User: The target is a DUF1330 domain-containing protein from Chloroflexota.

Target sequence: MQNSKENEMAVYSISSITVKNWDIYKEYMEKVPAIIEKHGGKYLVRGGDILSDDTSWGPQRIVILEFPNIEQMKAFRDSEEYKPVAALRHKAADSEGFVVMGHDQ

Starting minibinder sequence: SLMELAREFAWNLPDDERAQFLRVVRDREEAIEQQVAQVRAIRRAGGANANMMVSYSAGKFTQALREKLGLTGAVSGHLFRMIKRAAV

A model of the two together, with the target as the first chain:
């Protein structure tokens, strides 16, 4: 049985992105916001200036997305509309990231 | 100065990458300062796409240097962030 609390909590996709081809990545940046919004997501951080850095690996760009629940995030990820746009991101950049459950207040 | 900012950005890099980063900033100081000025101008112009265009401009510059000089991802990332910080 699926955890109903998990289905009702916001989730956060946190990505560290190293862009290799900025022309292709720009195309991705222009196309993806409408798809994210369609699935209830919003940007909390979209490549904002990194104000301090205690890491040795030197992150270039951080993106944080919020989705209302895990199911909407999965619908975005698995949507047919996102697939060709995701291919642009994979071609343009290396990324590492994870999805975490938000804080229950 | 640009070199003072670079030293602040380099403090946490491994020794070989720190040396590479500082050498790049020193050897390309004029070009980097021109890029900082360009990024600053994009910010001052403002607009709905300013943040995207700032990242694109700094990114294209650091991409070109990475490709030309064989920089590591960490060095390239530090250069990208330093340029954006200097352009504030």
């Amino acid at each position: 049985m699926q955890n109903s609390k998990e289905n009702e909590m916001a989730v956060y996709s946190i990505s560290s992105i190293t862009v290799k081809n900025w022309d292709i990545y720009k195309e991705y940046m222009e196309k993806v916001p409408a798809i994210i919004e369609k699935h209830g997501g919003k940007y909390l951080v979209r490549g904002g200036d990194i104000l301090s850095d205690d890491t040795s690996w030197g992150p270039q760009r951080i993106v944080i997305l919020e989705f209302p629940n895990i199911e909407q995030m999965k619908a975005f990820r698995d949507s047919e509309e996102y697939k060709p746009v995701a291919a642009l991101r994979h071609k343009a950049a290396d990324s590492e990231g994870f999805v975490v459950m938000g804080h229950d207040q | 100065s640009l070199m003072e900012l670079a030293r602040e950005f380099a403090w946490n890099l491994p020794d070989d990458e720190r040396a590479q980063f500082l050498r790049v900033v020193r050897d390309r100081e004029e070009a980097i300062e021109q890029q900082v000025a360009q990024v600053r101008a994009i910010r001052r112009a403002g607009g709905a796409n300013a943040n995207m265009m700032v990242s694109y401009s700094a990114g294209k510059f650091t991409q070109a240097l990475r490709e030309k000089l064989g920089l590591t991802g960490a060095v390239s990332g530090h250069l990208f962030r330093m340029i954006k910080r200097a352009a504030v």

Advisor: All structures and binding effects discussed here are computed predictions, not measurements.

User: Is the binder swap His78→Trp tolerated without loss of predicted affinity?

Advisor: Yes, predicted affinity is about unchanged, and the starting design remains the incumbent. On helix 4, tryptophan rests against target Gly58, which histidine only grazes. Meanwhile binder Trp11 and Asn12 lose their contacts with target Asp54 and Thr55, perhaps cancelling any gain.

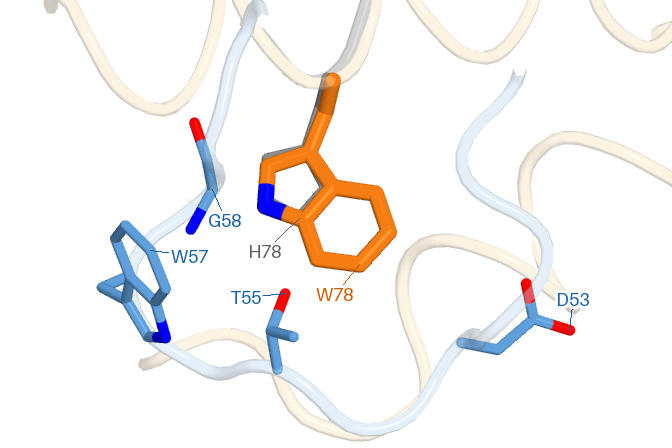
His78→Trp, with the old side chain gray, the new one orange, and target Asp53, Thr55, Trp57 and Gly58 blue. In every panel, a dashed line is a polar contact in that particular model; some don't hold up in repeat predictions, and the text doesn't count them.

User: Describe the change in predicted affinity from Gly77→Asn.

Advisor: Predicted affinity rises sharply, making this the incumbent. Glycine, on helix 4, hardly reaches target Gln60. Asparagine hydrogen-bonds to the target's Gly58 backbone and lies against Pro59 and Gln60, so its short amide probably anchors the helix to this loop. Binder Met53 also gains contact with target Lys26, while binder Arg66 loses its bond to target Lys20.

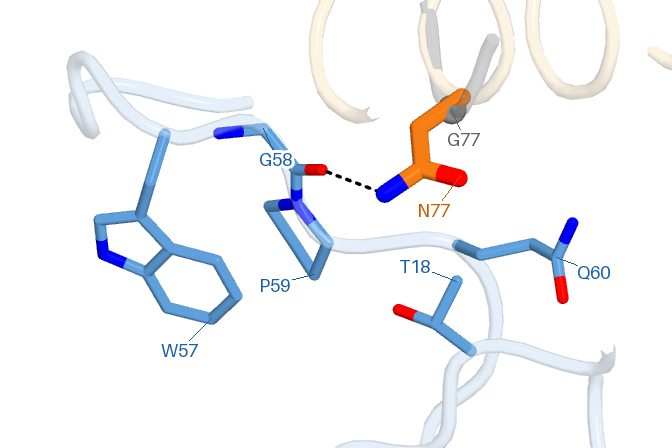
Gly77→Asn beside target Gly58, Pro59 and Gln60.

User: True or false: Arg81→Met is predicted to outperform the incumbent.

Advisor: False, it is predicted to bind far more weakly. Methionine keeps helix 4 against target Ile50, Asp53, Gly58 and Pro59, but cannot make arginine's salt bridge to Asp53 or its hydrogen bonds to the Gly58 and Pro59 backbone. Filling the space is apparently not enough.

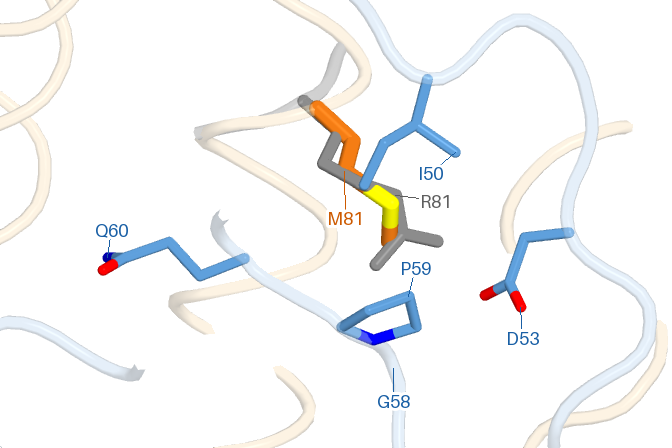
Arg81→Met among target Ile50, Asp53, Gly58 and Pro59.

User: How should Asn77→Met rank against the incumbent?

Advisor: Far below it in predicted binding. Methionine still touches target Gln60, but gives up the Gly58 hydrogen bond and the Pro59 contact. This suggests that asparagine's polar group matters more than its bulk.

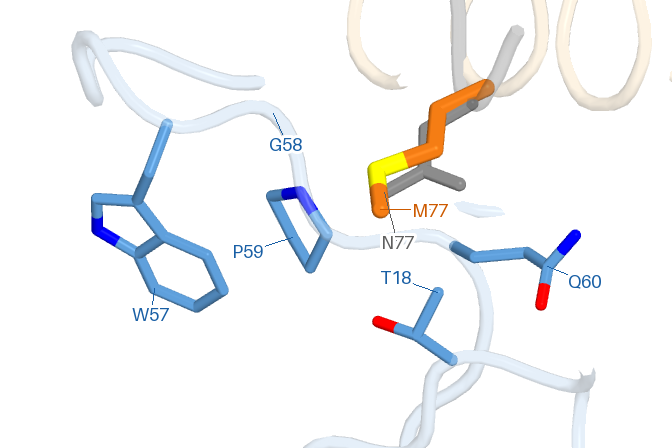
Asn77→Met near target Gly58, Pro59 and Gln60.

User: Is Asn12→Tyr tolerated without loss of predicted affinity?

Advisor: No, predicted affinity drops. This binder loop asparagine hydrogen-bonds to the backbone of target Asp53 and Thr55, whereas the bulkier tyrosine only skims that stretch. New contacts from binder Phe9 and Arg85 to target Asp53 apparently do not compensate.

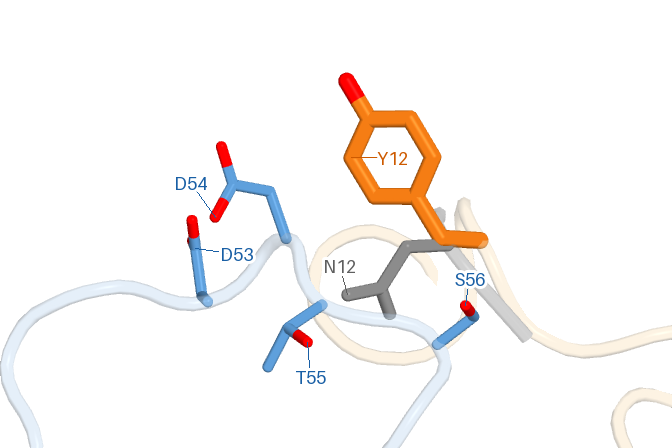
Asn12→Tyr alongside target Asp53, Asp54, Thr55 and Ser56.

User: What happens to predicted affinity with Lys60→Tyr/Arg81→His?

Advisor: It falls steeply. In the incumbent, Lys60 on helix 3 leans on target Trp22 and pairs with target Asp23, while Arg81 pairs with target Asp53. The variant cannot be placed reliably, so its contacts are unknown. Losing both salt bridges is a plausible cause, but neither swap can be blamed individually.

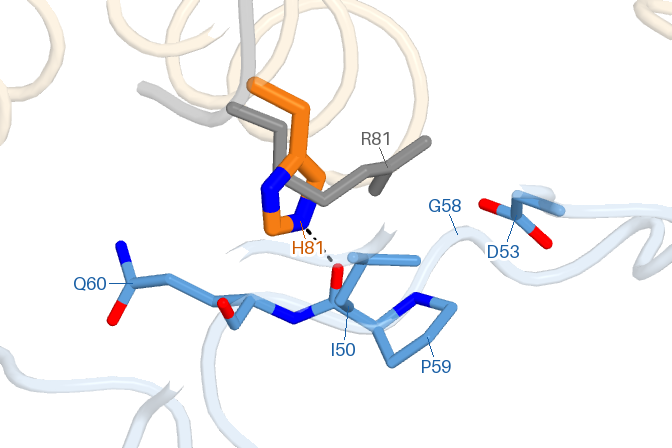
Arg81→His with target Ile50, Asp53, Gly58 and Pro59.

User: True or false: Gly73→Glu/His78→Ile is expected to outperform the incumbent.

Advisor: True, predicted binding improves, and both helix 4 swaps carry forward. Where glycine has no stable contact, Glu73 meets target Thr18 and forms a salt bridge with target Lys20, though it approaches the like charge of target Asp94. Ile78, like histidine, only brushes target Gly58. The salt bridge may help, but this step does not separate the swaps.

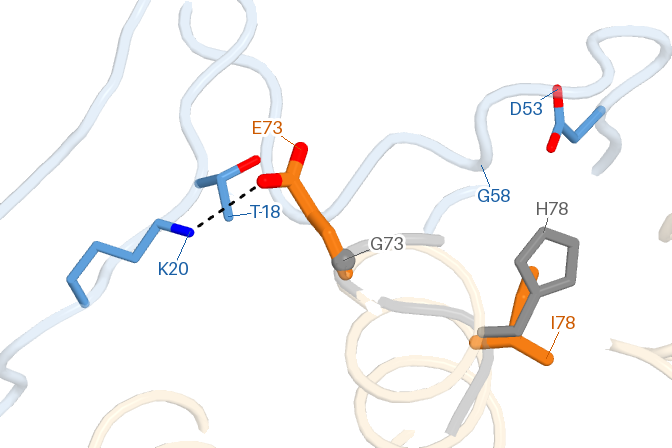
Gly73→Glu/His78→Ile with target Thr18, Lys20, Asp53 and Gly58.

User: Where does Met52→Asp rank against the incumbent?

Advisor: Above it in predicted binding, so it takes over. This helix 3 position trades packing against target Met29 and Glu30 for a salt bridge with target Arg46. The charge pair seems worth more than the lost packing, which includes that of binder Met53 on target Lys26.

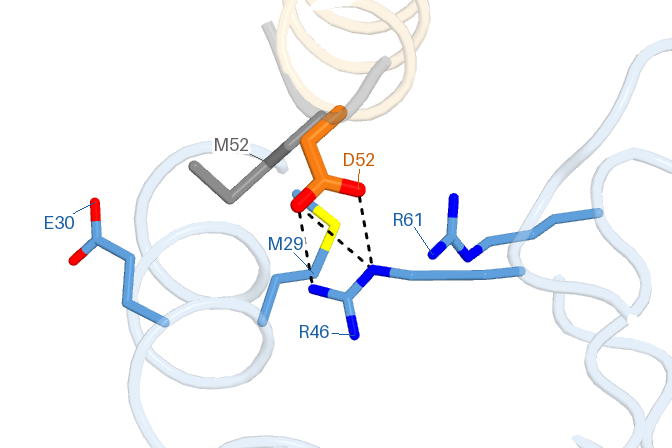
Met52→Asp among target Met29, Glu30, Arg46 and Arg61.

User: Can the binder take Asn77→Gln without losing predicted affinity?

Advisor: No, the predicted loss is large. Glutamine carries the same amide one carbon farther out. It still touches target Gln60, but hydrogen-bonds to target Thr18 instead of the Gly58 backbone, so the amide's reach appears critical.

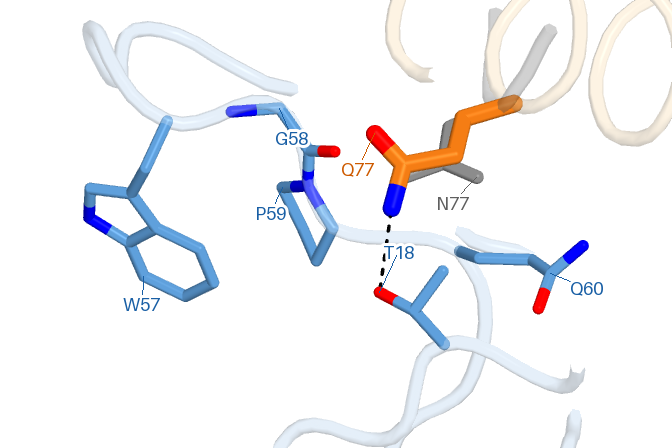
Asn77→Gln near target Thr18, Gly58 and Gln60.

User: Describe the effect of Tyr56→Phe on predicted affinity.

Advisor: Predicted affinity falls. The ring on helix 3 still sits against target Trp22 and Lys26, but the hydrogen bond to target Asp23 disappears with the hydroxyl, which likely explains the loss.

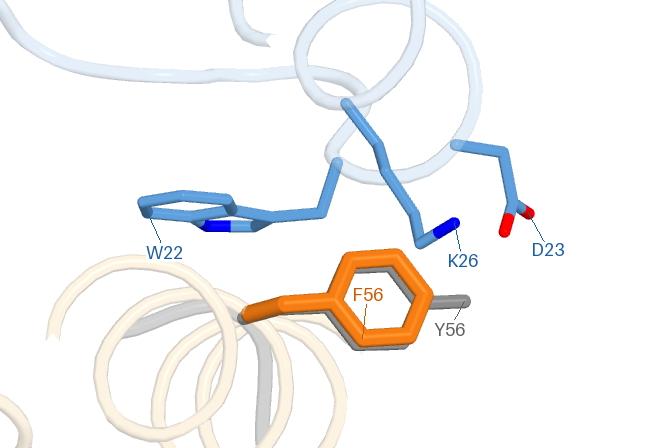
Tyr56→Phe beside target Trp22, Asp23 and Lys26.

User: True or false: Asn77→Leu/Arg85→Trp would beat the incumbent in predicted binding.

Advisor: False, it is predicted to fall far short. Leucine contacts target Thr18 and Gln60 but cannot hydrogen-bond to Gly58. Farther along helix 4, tryptophan settles against target Leu51, which arginine scarcely reaches. The earlier swaps at 77 make leucine the likelier culprit, though tryptophan is not tested alone.

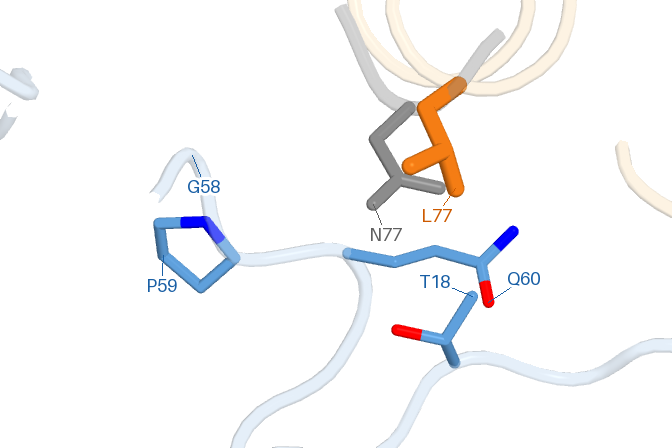
Asn77→Leu with target Thr18, Gly58, Pro59 and Gln60.

User: How should Asn12→Ser/Arg81→Tyr rank against the incumbent?

Advisor: Far below it in computed binding. Serine bonds to target Thr55 in place of asparagine's current partner, the Asp54 backbone. Tyrosine keeps arginine's contacts with target Ile50 and Pro59 and bonds to the Pro59 and Gln60 backbone. However, binder Asn77 loses its hold on target Gly58 and Gln60, which may be the pair's main cost.

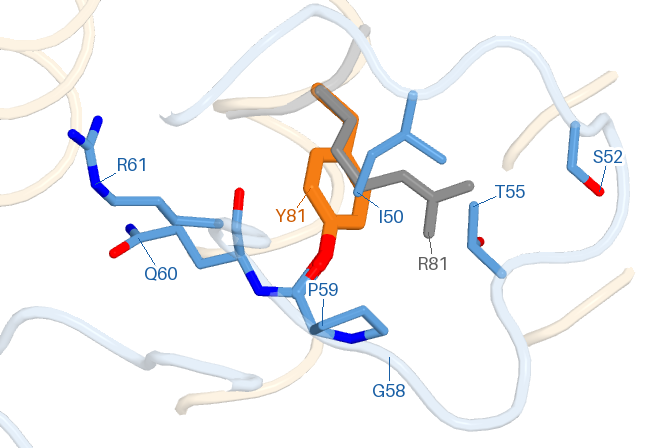
Arg81→Tyr among target Ile50, Thr55, Pro59 and Gln60.

User: Is Ala74→Gln tolerated without loss of predicted affinity?

Advisor: Yes, predicted affinity holds about steady, and the incumbent keeps alanine. Both side chains on helix 4 merely graze target Ser56 and Trp57, so there seems little to gain or lose.

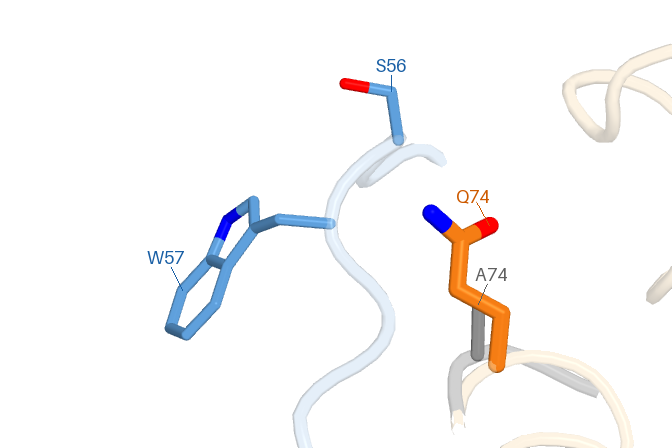
Ala74→Gln near target Ser56 and Trp57.

User: How does predicted affinity change with Lys84→Arg?

Advisor: It stays about level, so lysine remains. From helix 4, either residue hydrogen-bonds to the target's Gly47 backbone and forms a salt bridge with Asp49. Their shared positive charge probably matters more than their shape.

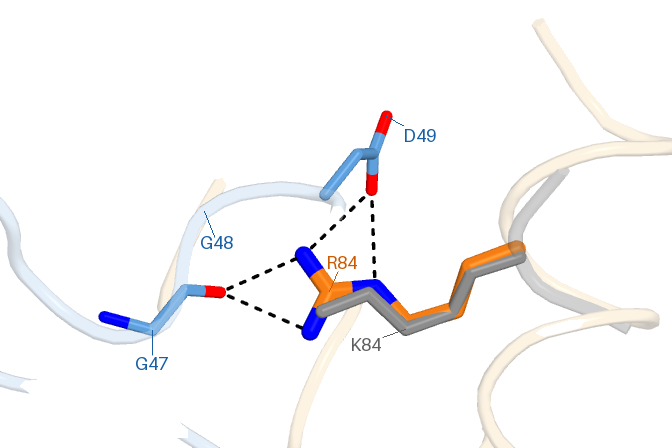
Lys84→Arg beside target Gly47, Gly48 and Asp49.

User: True or false: Tyr56→Arg is predicted to outperform the incumbent.

Advisor: False, modelled binding is far weaker. Arginine still contacts target Trp22 and Lys26 and even forms a salt bridge with Asp23. But binder Gln63 loses its hold on target Trp22, and binder Lys60 its packing against target Asp23. The aromatic ring may help seat these neighbors.

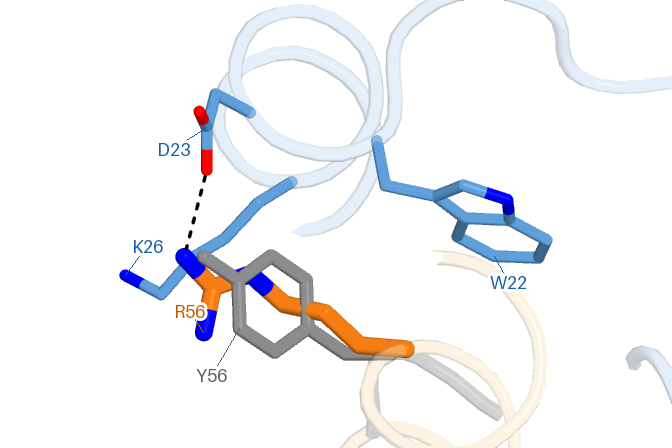
Tyr56→Arg with target Trp22, Asp23 and Lys26.

User: Where does Gly59→Ser/Gln63→Phe rank against the incumbent?

Advisor: Far below it in predicted binding. Both original helix 3 residues hydrogen-bond with target Trp22, Gly59 through its own backbone and Gln63 to the target's. No dependable arrangement emerges for the variant, so crowding at 59 and the missing amide at 63 are only possible explanations.

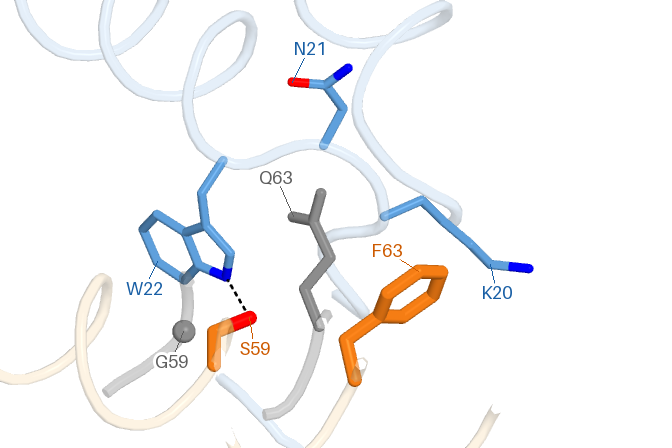
Gly59→Ser/Gln63→Phe near target Lys20, Asn21 and Trp22.

User: Is Trp11→Arg/Val88→Arg tolerated without loss of predicted affinity?

Advisor: Yes, predicted affinity even improves, and both swaps join the incumbent. At the binder's C-terminus, Arg88 forms a salt bridge with target Asp49, which valine hardly reaches. Arg11 on helix 1 stays peripheral, skimming target Asp53 and Asp54, and binder Arg81 regains its bond to the target's Gly58 backbone. Added positive charge plausibly suits this acidic stretch, though neither swap is isolated.

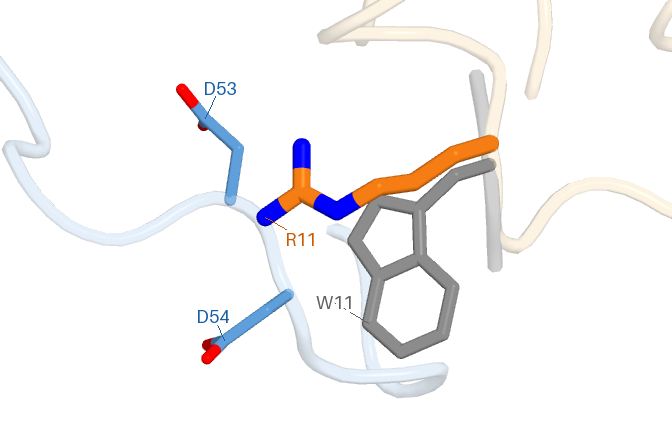
Trp11→Arg beside target Asp53 and Asp54.

User: Describe the change in predicted affinity from Gly59→Tyr.

Advisor: Predicted affinity falls sharply. Tyrosine touches target Trp22 and bonds to the Lys20 backbone, but glycine's backbone bond to Trp22 is gone. Binder Tyr56 also loses packing against target Lys26, and binder Lys60 against target Trp22 and Asp23. A large side chain probably keeps helix 3 from sitting close.

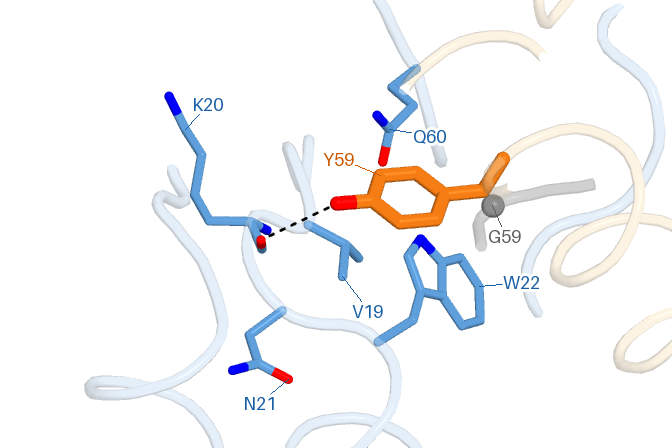
Gly59→Tyr among target Lys20, Asn21, Trp22 and Gln60.

User: How does Lys84→Arg rank now that the incumbent carries Arg11 and Arg88?

Advisor: About level in predicted binding, so lysine stays. Arginine again preserves the bond to target Gly47 and the salt bridge with Asp49. Binder Arg81 loses its contacts with target Gly58, at no evident cost.

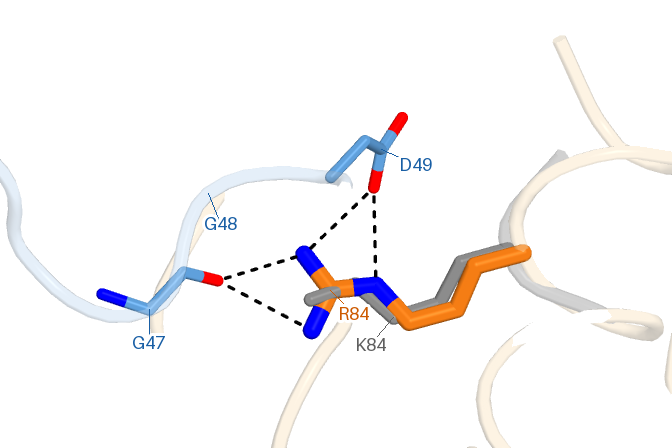
Lys84→Arg with target Gly47, Gly48 and Asp49.

User: Which design ranks best overall?

Advisor: The one carrying Trp11→Arg/Met52→Asp/Gly73→Glu/Gly77→Asn/His78→Ile/Val88→Arg. It is predicted to bind far better than the start, with a confidently modelled interface.

Its sequence: SLMELAREFARNLPDDERAQFLRVVRDREEAIEQQVAQVRAIRRAGGANANDMVSYSAGKFTQALREKLGLTEAVSNILFRMIKRAAR

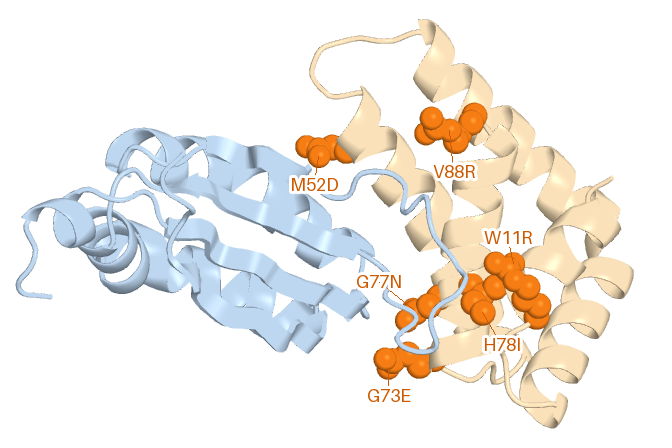
The whole final complex, with the target pale blue, the binder pale orange, and side chains that differ from the start as orange spheres.

User: What does this target want from a binder?

Advisor: The predictions favor an interface carried by helices 3 and 4. On helix 4, they favor Asn77, whose short amide reaches the target's Gly58 backbone, and Arg81, which can engage both that loop and target Asp53. Either lysine or arginine at 84 serves target Asp49.

On helix 3, they favor a close fit around target Trp22 and Asp23, with both ring and hydroxyl at Tyr56 and a tiny Gly59. Binder Lys60 and Gln63 belong to this patch too, though they are changed only in paired swaps.

At the edges, they favor complementary charges: Asp52 for target Arg46 and, less certainly, Glu73 near target Lys20 and Arg88 for target Asp49. Binder positions 74 and 78 look permissive.

They disfavor longer or nonpolar residues at 77, losing arginine at 81, phenylalanine or arginine at 56, and a bulky tyrosine at 12 or 59. A new contact seldom seems to repay a lost hydrogen bond at the heart of this interface.